The target is a carboxymuconolactone decarboxylase family protein from Cupriavidus.

Target sequence: MTIPYPDTTGVAQEWQALLERKPLNVFKMLFHSPNMAPGYFGLAEGIVRGNTMPGPLRELVILRVGNLYDAPYELFHHERLARDAGLSESGINGARVGADAEGLTDDERALITWTDSIVNNHELVGGEREAAVARFGYKGLMDIVMTVGFYQLVCNYLRTFEIAIES

Starting minibinder sequence: MSEELRKAIEGLRETVERQLREIAESAPRLTEDEVEDNFFFLHVKVHHFAIVHGMSDEDKEAILNHIRAVKAARR

The two are predicted to dock like this:
């Protein structure tokens, strides 16, 4: 069975205005559960604004999660956003193939490795925690973990609801 | 309404006024889409506060209408 997109004509004015300005299927589908929207967008704001990771590195982490989850919707939108943020083609390729990719900076290689550890092992392993704190601090480690977790959440519902790329 | 809730709502109004000033001060350096995002996230803060604190619809809409009016006036 195919899950329909929700009827959004009854949601608050601010949500309708968002959907007009940014008609993304990931946002439309969210409104099957409108009570989730304030929390979802609140966390998204925290990830985008005030993140210790610069934009290119944040997008690298997002793309790595999308690749690990095989989430075409996330990859389609975030490859564009990553380029707009200034992530190099080497970085985009590293997000696709992993930390052994050629041309990665030390930070790019580390973030790919840590993302893999969080997704696969559900924690940082073997000195990675110390390395992450040394490079990014306690706040930065929390920002990395929260970014990975939020996009695991996003990939879970992108795939579960079979959310299509916009035509 | 409890005195604790009343004080929390007044704190929210103060936060909203501060953020509206910040939006106005930053807007000349931003795209229209970026300004819209700033207003959007301010609305999100009000919606989230209303859920967490159990605000009446009347109090919530009063604050939202103020933000809407400020946004409309900038055109």
């Amino acid at each position: 069975m195919t899950i329909p997109y929700p009827d959004t004509t009854g949601v608050a004015q601010e949500w309708q205005a968002l959907l007009e300005r940014k008609p993304l299927n990931v946002f439309k589908m969210l409104f099957h559960s409108p009570n989730m929207a304030p929390g979802y967008f609140g966390l998204a704001e925290g990830i985008v604004r005030g993140n210790t990771m610069p934009g290119p590195l944040r997008e690298l982490v997002i793309l790595r999660v999308g690749n690990l989850y095989d989430a075409p919707y996330e990859l389609f939108h975030h490859e564009r956003l990553a380029r707009d943020a200034g992530l190099s083609e080497s970085g985009i390729n590293g997000a696709r193939v992993g930390a052994d990719a050629e041309g990665l900076t030390d930070d790019e290689r580390a973030l790919i490795t840590w993302t893999d550890s969080i997704v696969n092992n559900h924690e940082l392993v073997g000195g990675e925690r110390e390395a992450a704190v040394a490079r990014f601090g306690y706040k930065g480690l929390m920002d990395i973990v929260m970014t990975v977790g939020f996009y695991q959440l996003v990939c879970n519902y992108l795939r579960t609801f079979e959310i299509a790329i916009e035509s | 309404m409890s005195e604790e809730l009343r004080k929390a709502i007044e704190g929210l109004r103060e936060t909203v006024e501060r953020q509206l000033r910040e939006i106005a001060e930053s807007a000349p350096r931003l795209t229209e889409d970026e300004v819209e995002d700033n207003f959007f996230f301010l609305h999100v803060k009000v919606h989230h506060f209303a859920i967490v604190h159990g605000m009446s619809d009347e109090d919530k809409e009063a604050i939202l209408n103020h933000i809407r009016a400020v946004k409309a006036a900038r055109r």

All structures and outcomes described here are computed predictions, and none has been tested by experiment.

## Variant 1: p.Glu36Met + p.Phe40Ser

In the binder's second helix, Glu36 rests against target Arg21, and Phe40 lies against target Trp15, Leu18 and Phe41. Of the two, this variant and the starting design, the better predicted binder is by far the starting design, which remains the parent. The variant cannot be placed on the target with confidence. Losing a large ring from a hydrophobic patch is a plausible cause, though the substitutions are not separated here.

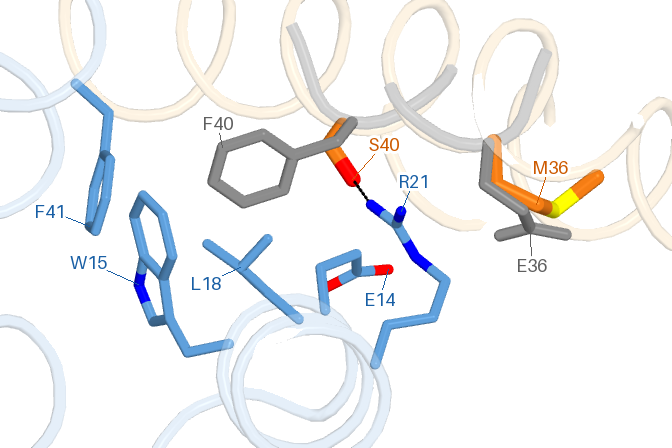
The p.Glu36Met + p.Phe40Ser sites, with old side chains in gray, new ones in orange, and target residues including Trp15, Leu18, Arg21 and Phe41 in blue. These views use one predicted model apiece and draw its polar contacts as dashes; the text goes by what most predictions agree on, which may be fewer bonds.

## Variant 2: p.Phe41Leu

The binder's own Phe41, also in helix 2, touches target Glu45 and Arg49. With p.Phe41Leu, the binder is predicted to bind much less tightly, so the parent stays. Leucine reaches only Glu45, and binder Ile51 loses contact with target Pro38. A broad, flat ring probably covers these long charged side chains better than a branched group can.

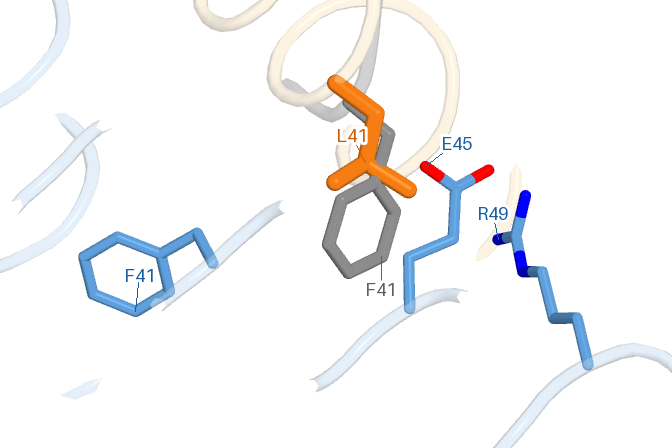
The binder's p.Phe41Leu site beside target Phe41, Glu45 and Arg49.

## Variant 3: p.Phe40Met

This substitution alone replaces the ring that meets target Trp15, Leu18 and Phe41. The sequence containing p.Phe40Met is expected to bind more loosely and is set aside. Methionine keeps only Leu18. Binder His43 picks up target Trp15, but binder His47 loses its hydrogen bond to target Glu14, and binder His48 leaves target Pro38. A slim, flexible chain seems a poor stand-in for a ring among aromatic neighbours.

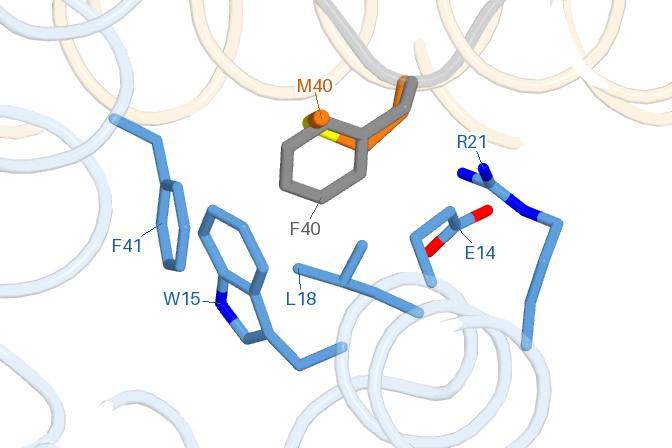
The p.Phe40Met site with target Trp15, Leu18 and Phe41.

## Variant 4: p.Glu36Leu

Binder Glu36 lies along target Arg21 without forming a salt bridge to it. The p.Glu36Leu substitution is predicted to leave the binder better able to bind, and this variant becomes the parent. Leucine touches the same arginine. Binder Asp33 and Asp37 already pair with that charge, so position 36 may be better spent covering the arginine's hydrocarbon stem.

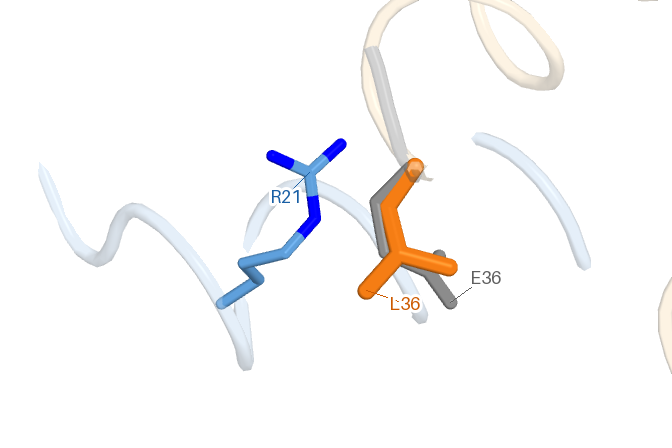
The p.Glu36Leu site next to target Arg21.

## Variant 5: p.Val44Ile

Binder Val44, in helix 2, nestles among target Trp15, Pro38 and Phe41. Between the parent and this variant, the prediction strongly favors the parent, which is kept. Isoleucine retains Trp15 and Pro38 but not Phe41, and binder His47 loses both its hydrogen bond to target Glu14 and its contact with Trp15. One extra carbon may be enough to unseat the helix at a snug site.

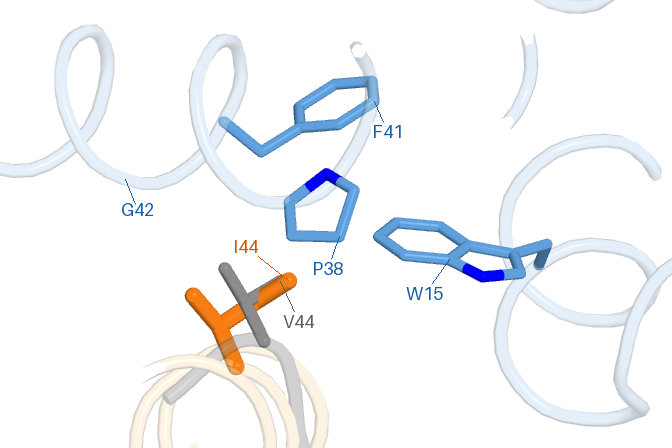
The p.Val44Ile site among target Trp15, Pro38, Phe41 and Gly42.

## Variant 6: p.Asn38Asp + p.His53Asn

Binder Asn38 hydrogen-bonds to target Arg49, while His53, further along helix 2, has no lasting target contact. With both substitutions, the modelled binder holds on about as tightly, and the parent is unchanged. Asp38 forms a salt bridge with Arg49, and Asn53 makes no steady contact. Trading one polar interaction for another apparently gains little.

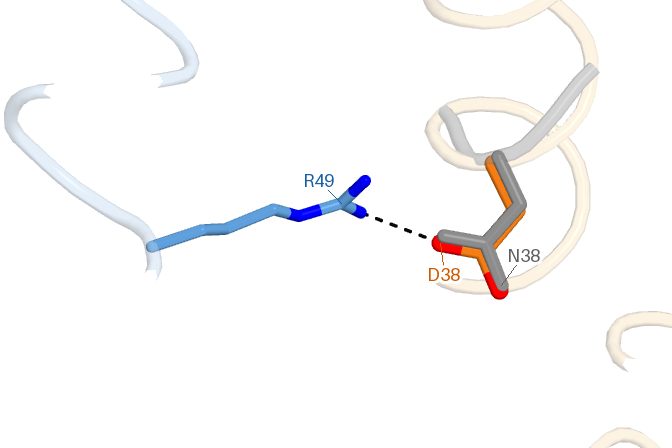
The p.Asn38Asp site and target Arg49.

## Variant 7: p.Asn38Asp

Here the amide that hydrogen-bonds to target Arg49 is the only group changed. This sequence is predicted to bind with essentially unchanged tightness and is not carried forward. The salt bridge forms again. Charged groups give up favorable contacts with water when they pair, which may cancel the added attraction.

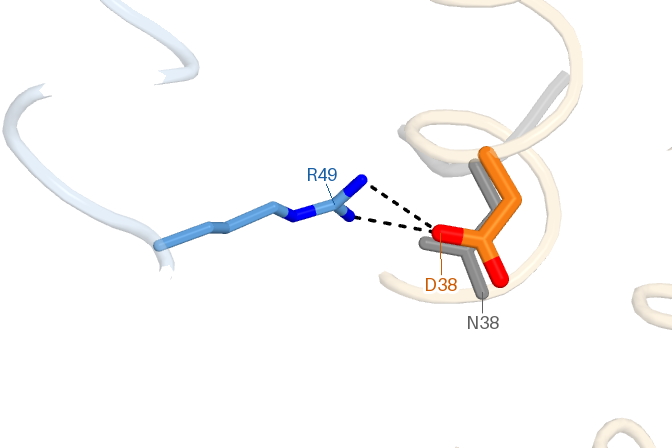
The single substitution p.Asn38Asp beside target Arg49.

## Variant 8: p.Asn38Asp + p.Lys71Gln

The same change opposite target Arg49 is joined by one at binder Lys71, a helix 3 residue with no persistent target contact. The pair is expected to leave the binder about as able to bind, so the parent stands. Asp38 again pairs with Arg49, and Gln71 finds no steady partner, which fits the lack of effect.

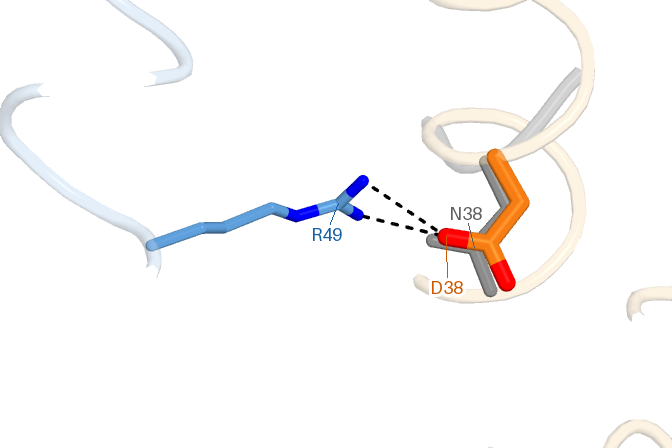
The p.Asn38Asp site of this double variant, with target Arg49.

## Variant 9: p.Leu36Val + p.Phe41Gln

In the parent, Leu36 covers target Arg21, and Phe41 spans target Glu45 and Arg49. Of the two designs, the parent is much the better predicted binder and is retained. Val36 still touches Arg21, Gln41 reaches only Glu45, and binder Asp33 loses its salt bridge to target Lys22. The lost Arg49 contact echoes p.Phe41Leu, but the shorter valine could share the blame.

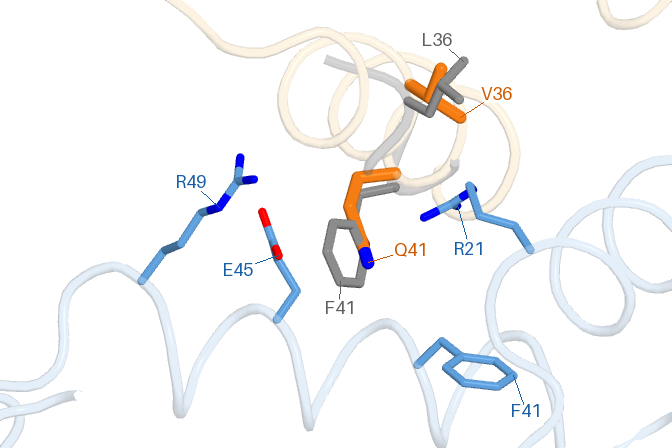
The p.Leu36Val + p.Phe41Gln sites with target Arg21, Phe41, Glu45 and Arg49.

## Variant 10: p.Asn38Asp + p.His43Ser

Binder Asn38 hydrogen-bonds to target Arg49, and His43, in the same helix, leans on target Glu14. With these substitutions, the binder is predicted to bind more tightly, and the variant takes over as parent. Asp38 pairs with Arg49, Ser43 still touches Glu14, and binder Lys45 gains a salt bridge to target Glu45. Since p.Asn38Asp alone changes little, the gain likely needs the serine, whose small size may let the helix settle. Whether it also needs Asp38 is untested.

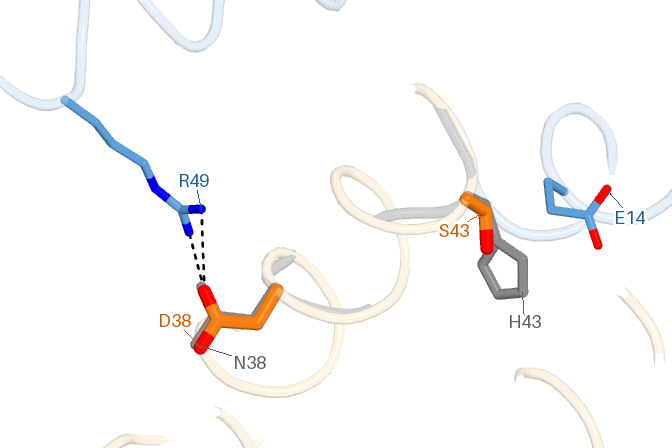
The p.Asn38Asp + p.His43Ser sites with target Arg49 and Glu14.

## Variant 11: p.Thr31Pro + p.His66Arg

Neither Thr31, in the binder loop before helix 2, nor His66, in helix 3, touches the target consistently. The sequence containing both substitutions has about the same computed affinity, and the parent is kept. Pro31 and Arg66 form no steady contacts either, so a stiffer loop and an added charge seem to matter little here.

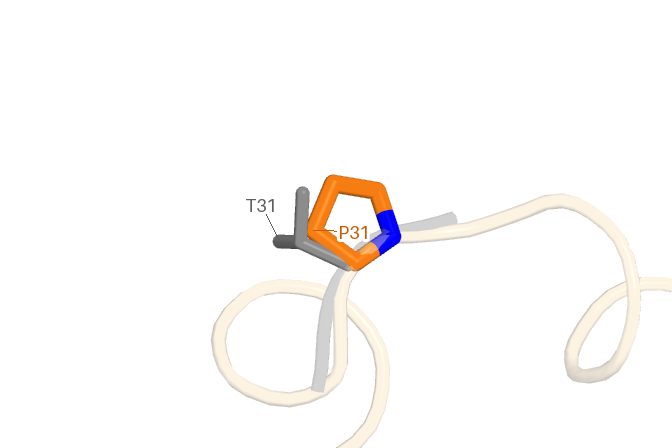
The p.Thr31Pro site, with no target residue close enough to be drawn.

## Variant 12: p.Asp33Glu + p.Phe41Glu

Binder Asp33, early in helix 2, forms salt bridges with target Arg21 and Lys22. Binder Phe41 in the current parent touches target Phe41 as well as Glu45 and Arg49. The substitutions are predicted to leave the binder less able to bind and are dropped. Glu33 pairs only with Lys22. Glu41 touches only target Glu45, bringing two negative charges together, and binder Lys45 loses its bridge to that residue. Repulsion, the missing ring and the lost bridges could all contribute.

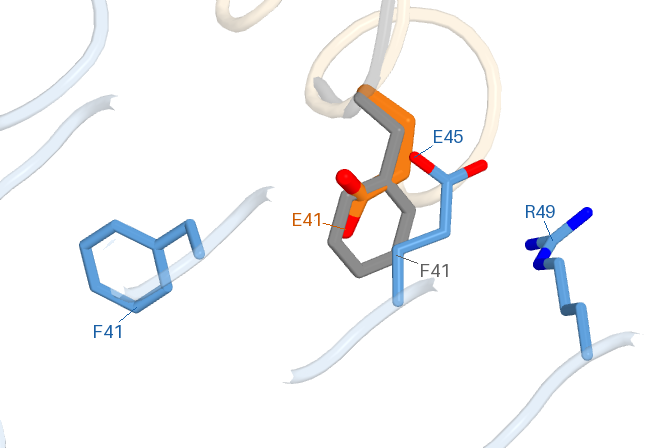
The binder's p.Phe41Glu site with target Phe41, Glu45 and Arg49.

## Variant 13: p.His53Asn

Binder His53 belongs to helix 2 but has no regular partner on the target. Neither the parent nor this variant is clearly the better predicted binder, so the parent continues. Asn53 is equally unengaged, which probably explains why the exchange is tolerated.

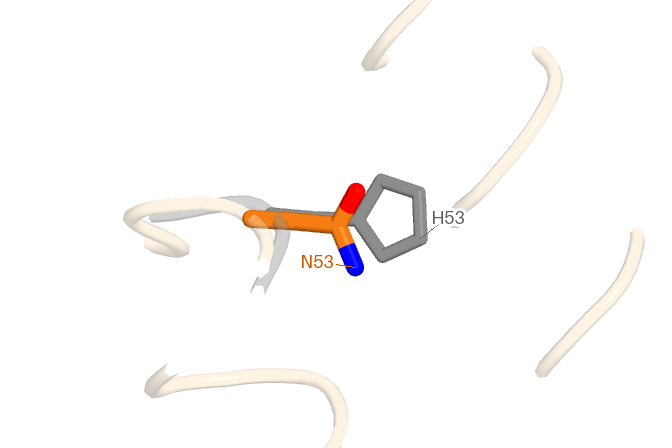
The p.His53Asn site, with no target residue near enough to show.

## Variant 14: p.Val44Ser + p.Arg68Ile

Binder Val44 sits against target Trp15, Pro38 and Phe41. Arg68, from helix 3, touches target Gln13 and forms a salt bridge with Glu14. With these substitutions, the binder is expected to bind far less tightly, and the parent remains. No reliable bound arrangement emerges. A hydroxyl in a hydrophobic site and the removal of a charge pair could each be costly, and their shares cannot be told apart.

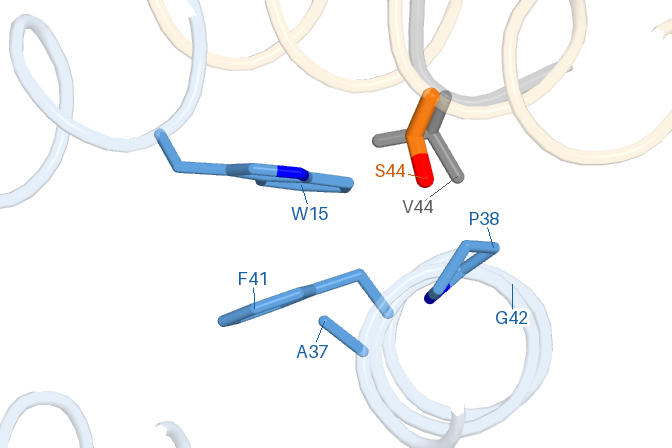
The p.Val44Ser site with target Trp15, Pro38, Phe41 and Gly42.

## Variant 15: p.Val44Ala

This substitution trims two methyl groups from the valine that meets target Trp15, Pro38 and Phe41. The resulting sequence is predicted to bind more loosely and is not adopted. Alanine reaches only Trp15. Taken with p.Val44Ile, this suggests a site sized for valine, which alanine underfills and isoleucine crowds.

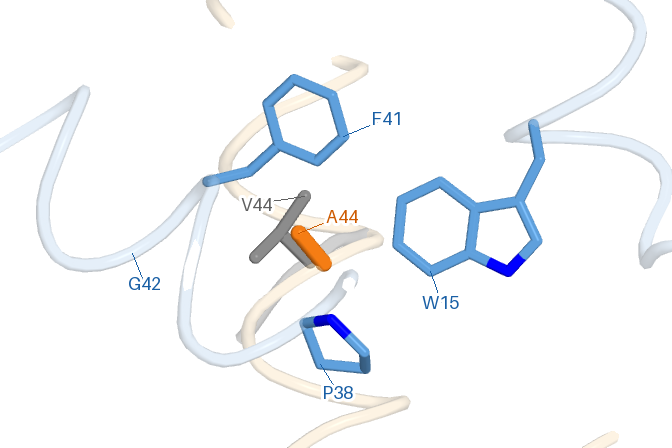
The p.Val44Ala site among target Trp15, Pro38, Phe41 and Gly42.

## Variant 16: p.Glu10Ala + p.Asn65Asp

Binder Glu10, in helix 1, and Asn65, in helix 3, both lack stable contacts with the target. The modelled variant is about as able to bind as the parent, which is retained. Ala10 and Asp65 also stay out of the interface, so moving a negative charge between these positions appears inconsequential.

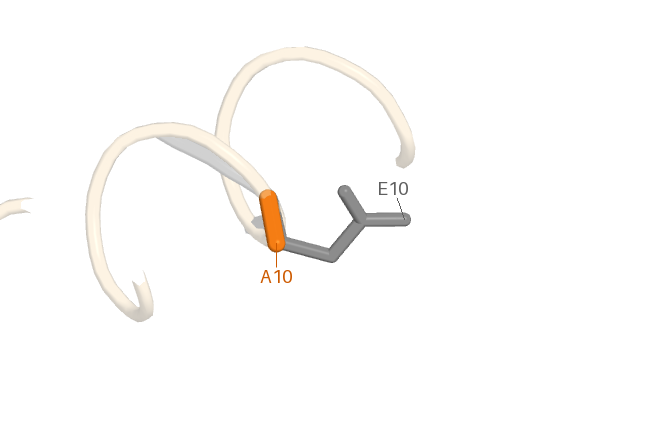
The p.Glu10Ala site, with no target residue close enough to appear.

## What the target wants

The best design is variant 10, which differs from the start by p.Glu36Leu + p.Asn38Asp + p.His43Ser. It is predicted to bind far better than the starting design, with a confidently modelled interface.

Final sequence: MSEELRKAIEGLRETVERQLREIAESAPRLTEDEVLDDFFFLSVKVHHFAIVHGMSDEDKEAILNHIRAVKAARR

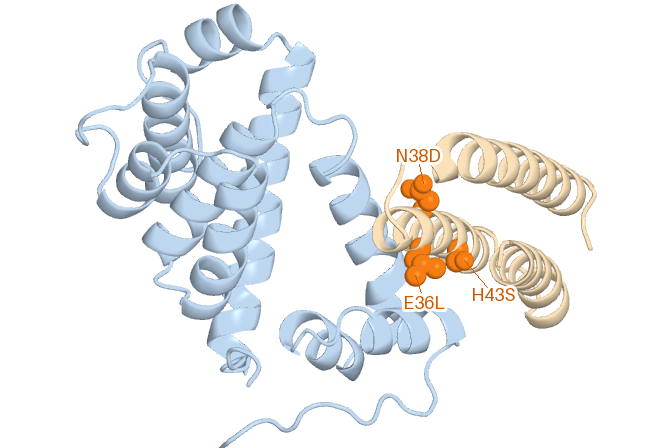
The whole final complex, with the target in pale blue, the binder in pale orange, and the side chains that differ from the start as orange spheres.

The predictions favor an interface carried by binder helix 2 and built around closely fitting hydrophobic side chains. Binder position 40 prefers phenylalanine against target Trp15, Leu18 and Phe41. Position 41 prefers another, spanning target Phe41, Glu45 and Arg49, and position 44 prefers valine among target Trp15, Pro38 and Phe41. At the edges, the predictions favor leucine over glutamate at binder position 36, against target Arg21, and a small serine at 43, at least alongside Asp38.

Complementary charges surround this core. Binder Asp33 and Asp37 meet target Arg21 and Lys22, binder Asp38 meets target Arg49, and binder Lys45 meets target Glu45. Binder Arg68 and His47 engage target Glu14, while binder His47, His48 and Ile51 cover target Pro38. Most of these residues are never varied alone, so their individual worth is uncertain.

The predictions argue against replacing either phenylalanine with a non-aromatic residue, enlarging or shrinking Val44, and probably against placing an acid beside target Glu45. Turning a hydrogen bond into a salt bridge at binder position 38 brings no clear predicted gain by itself, and neither do the substitutions tried away from the interface.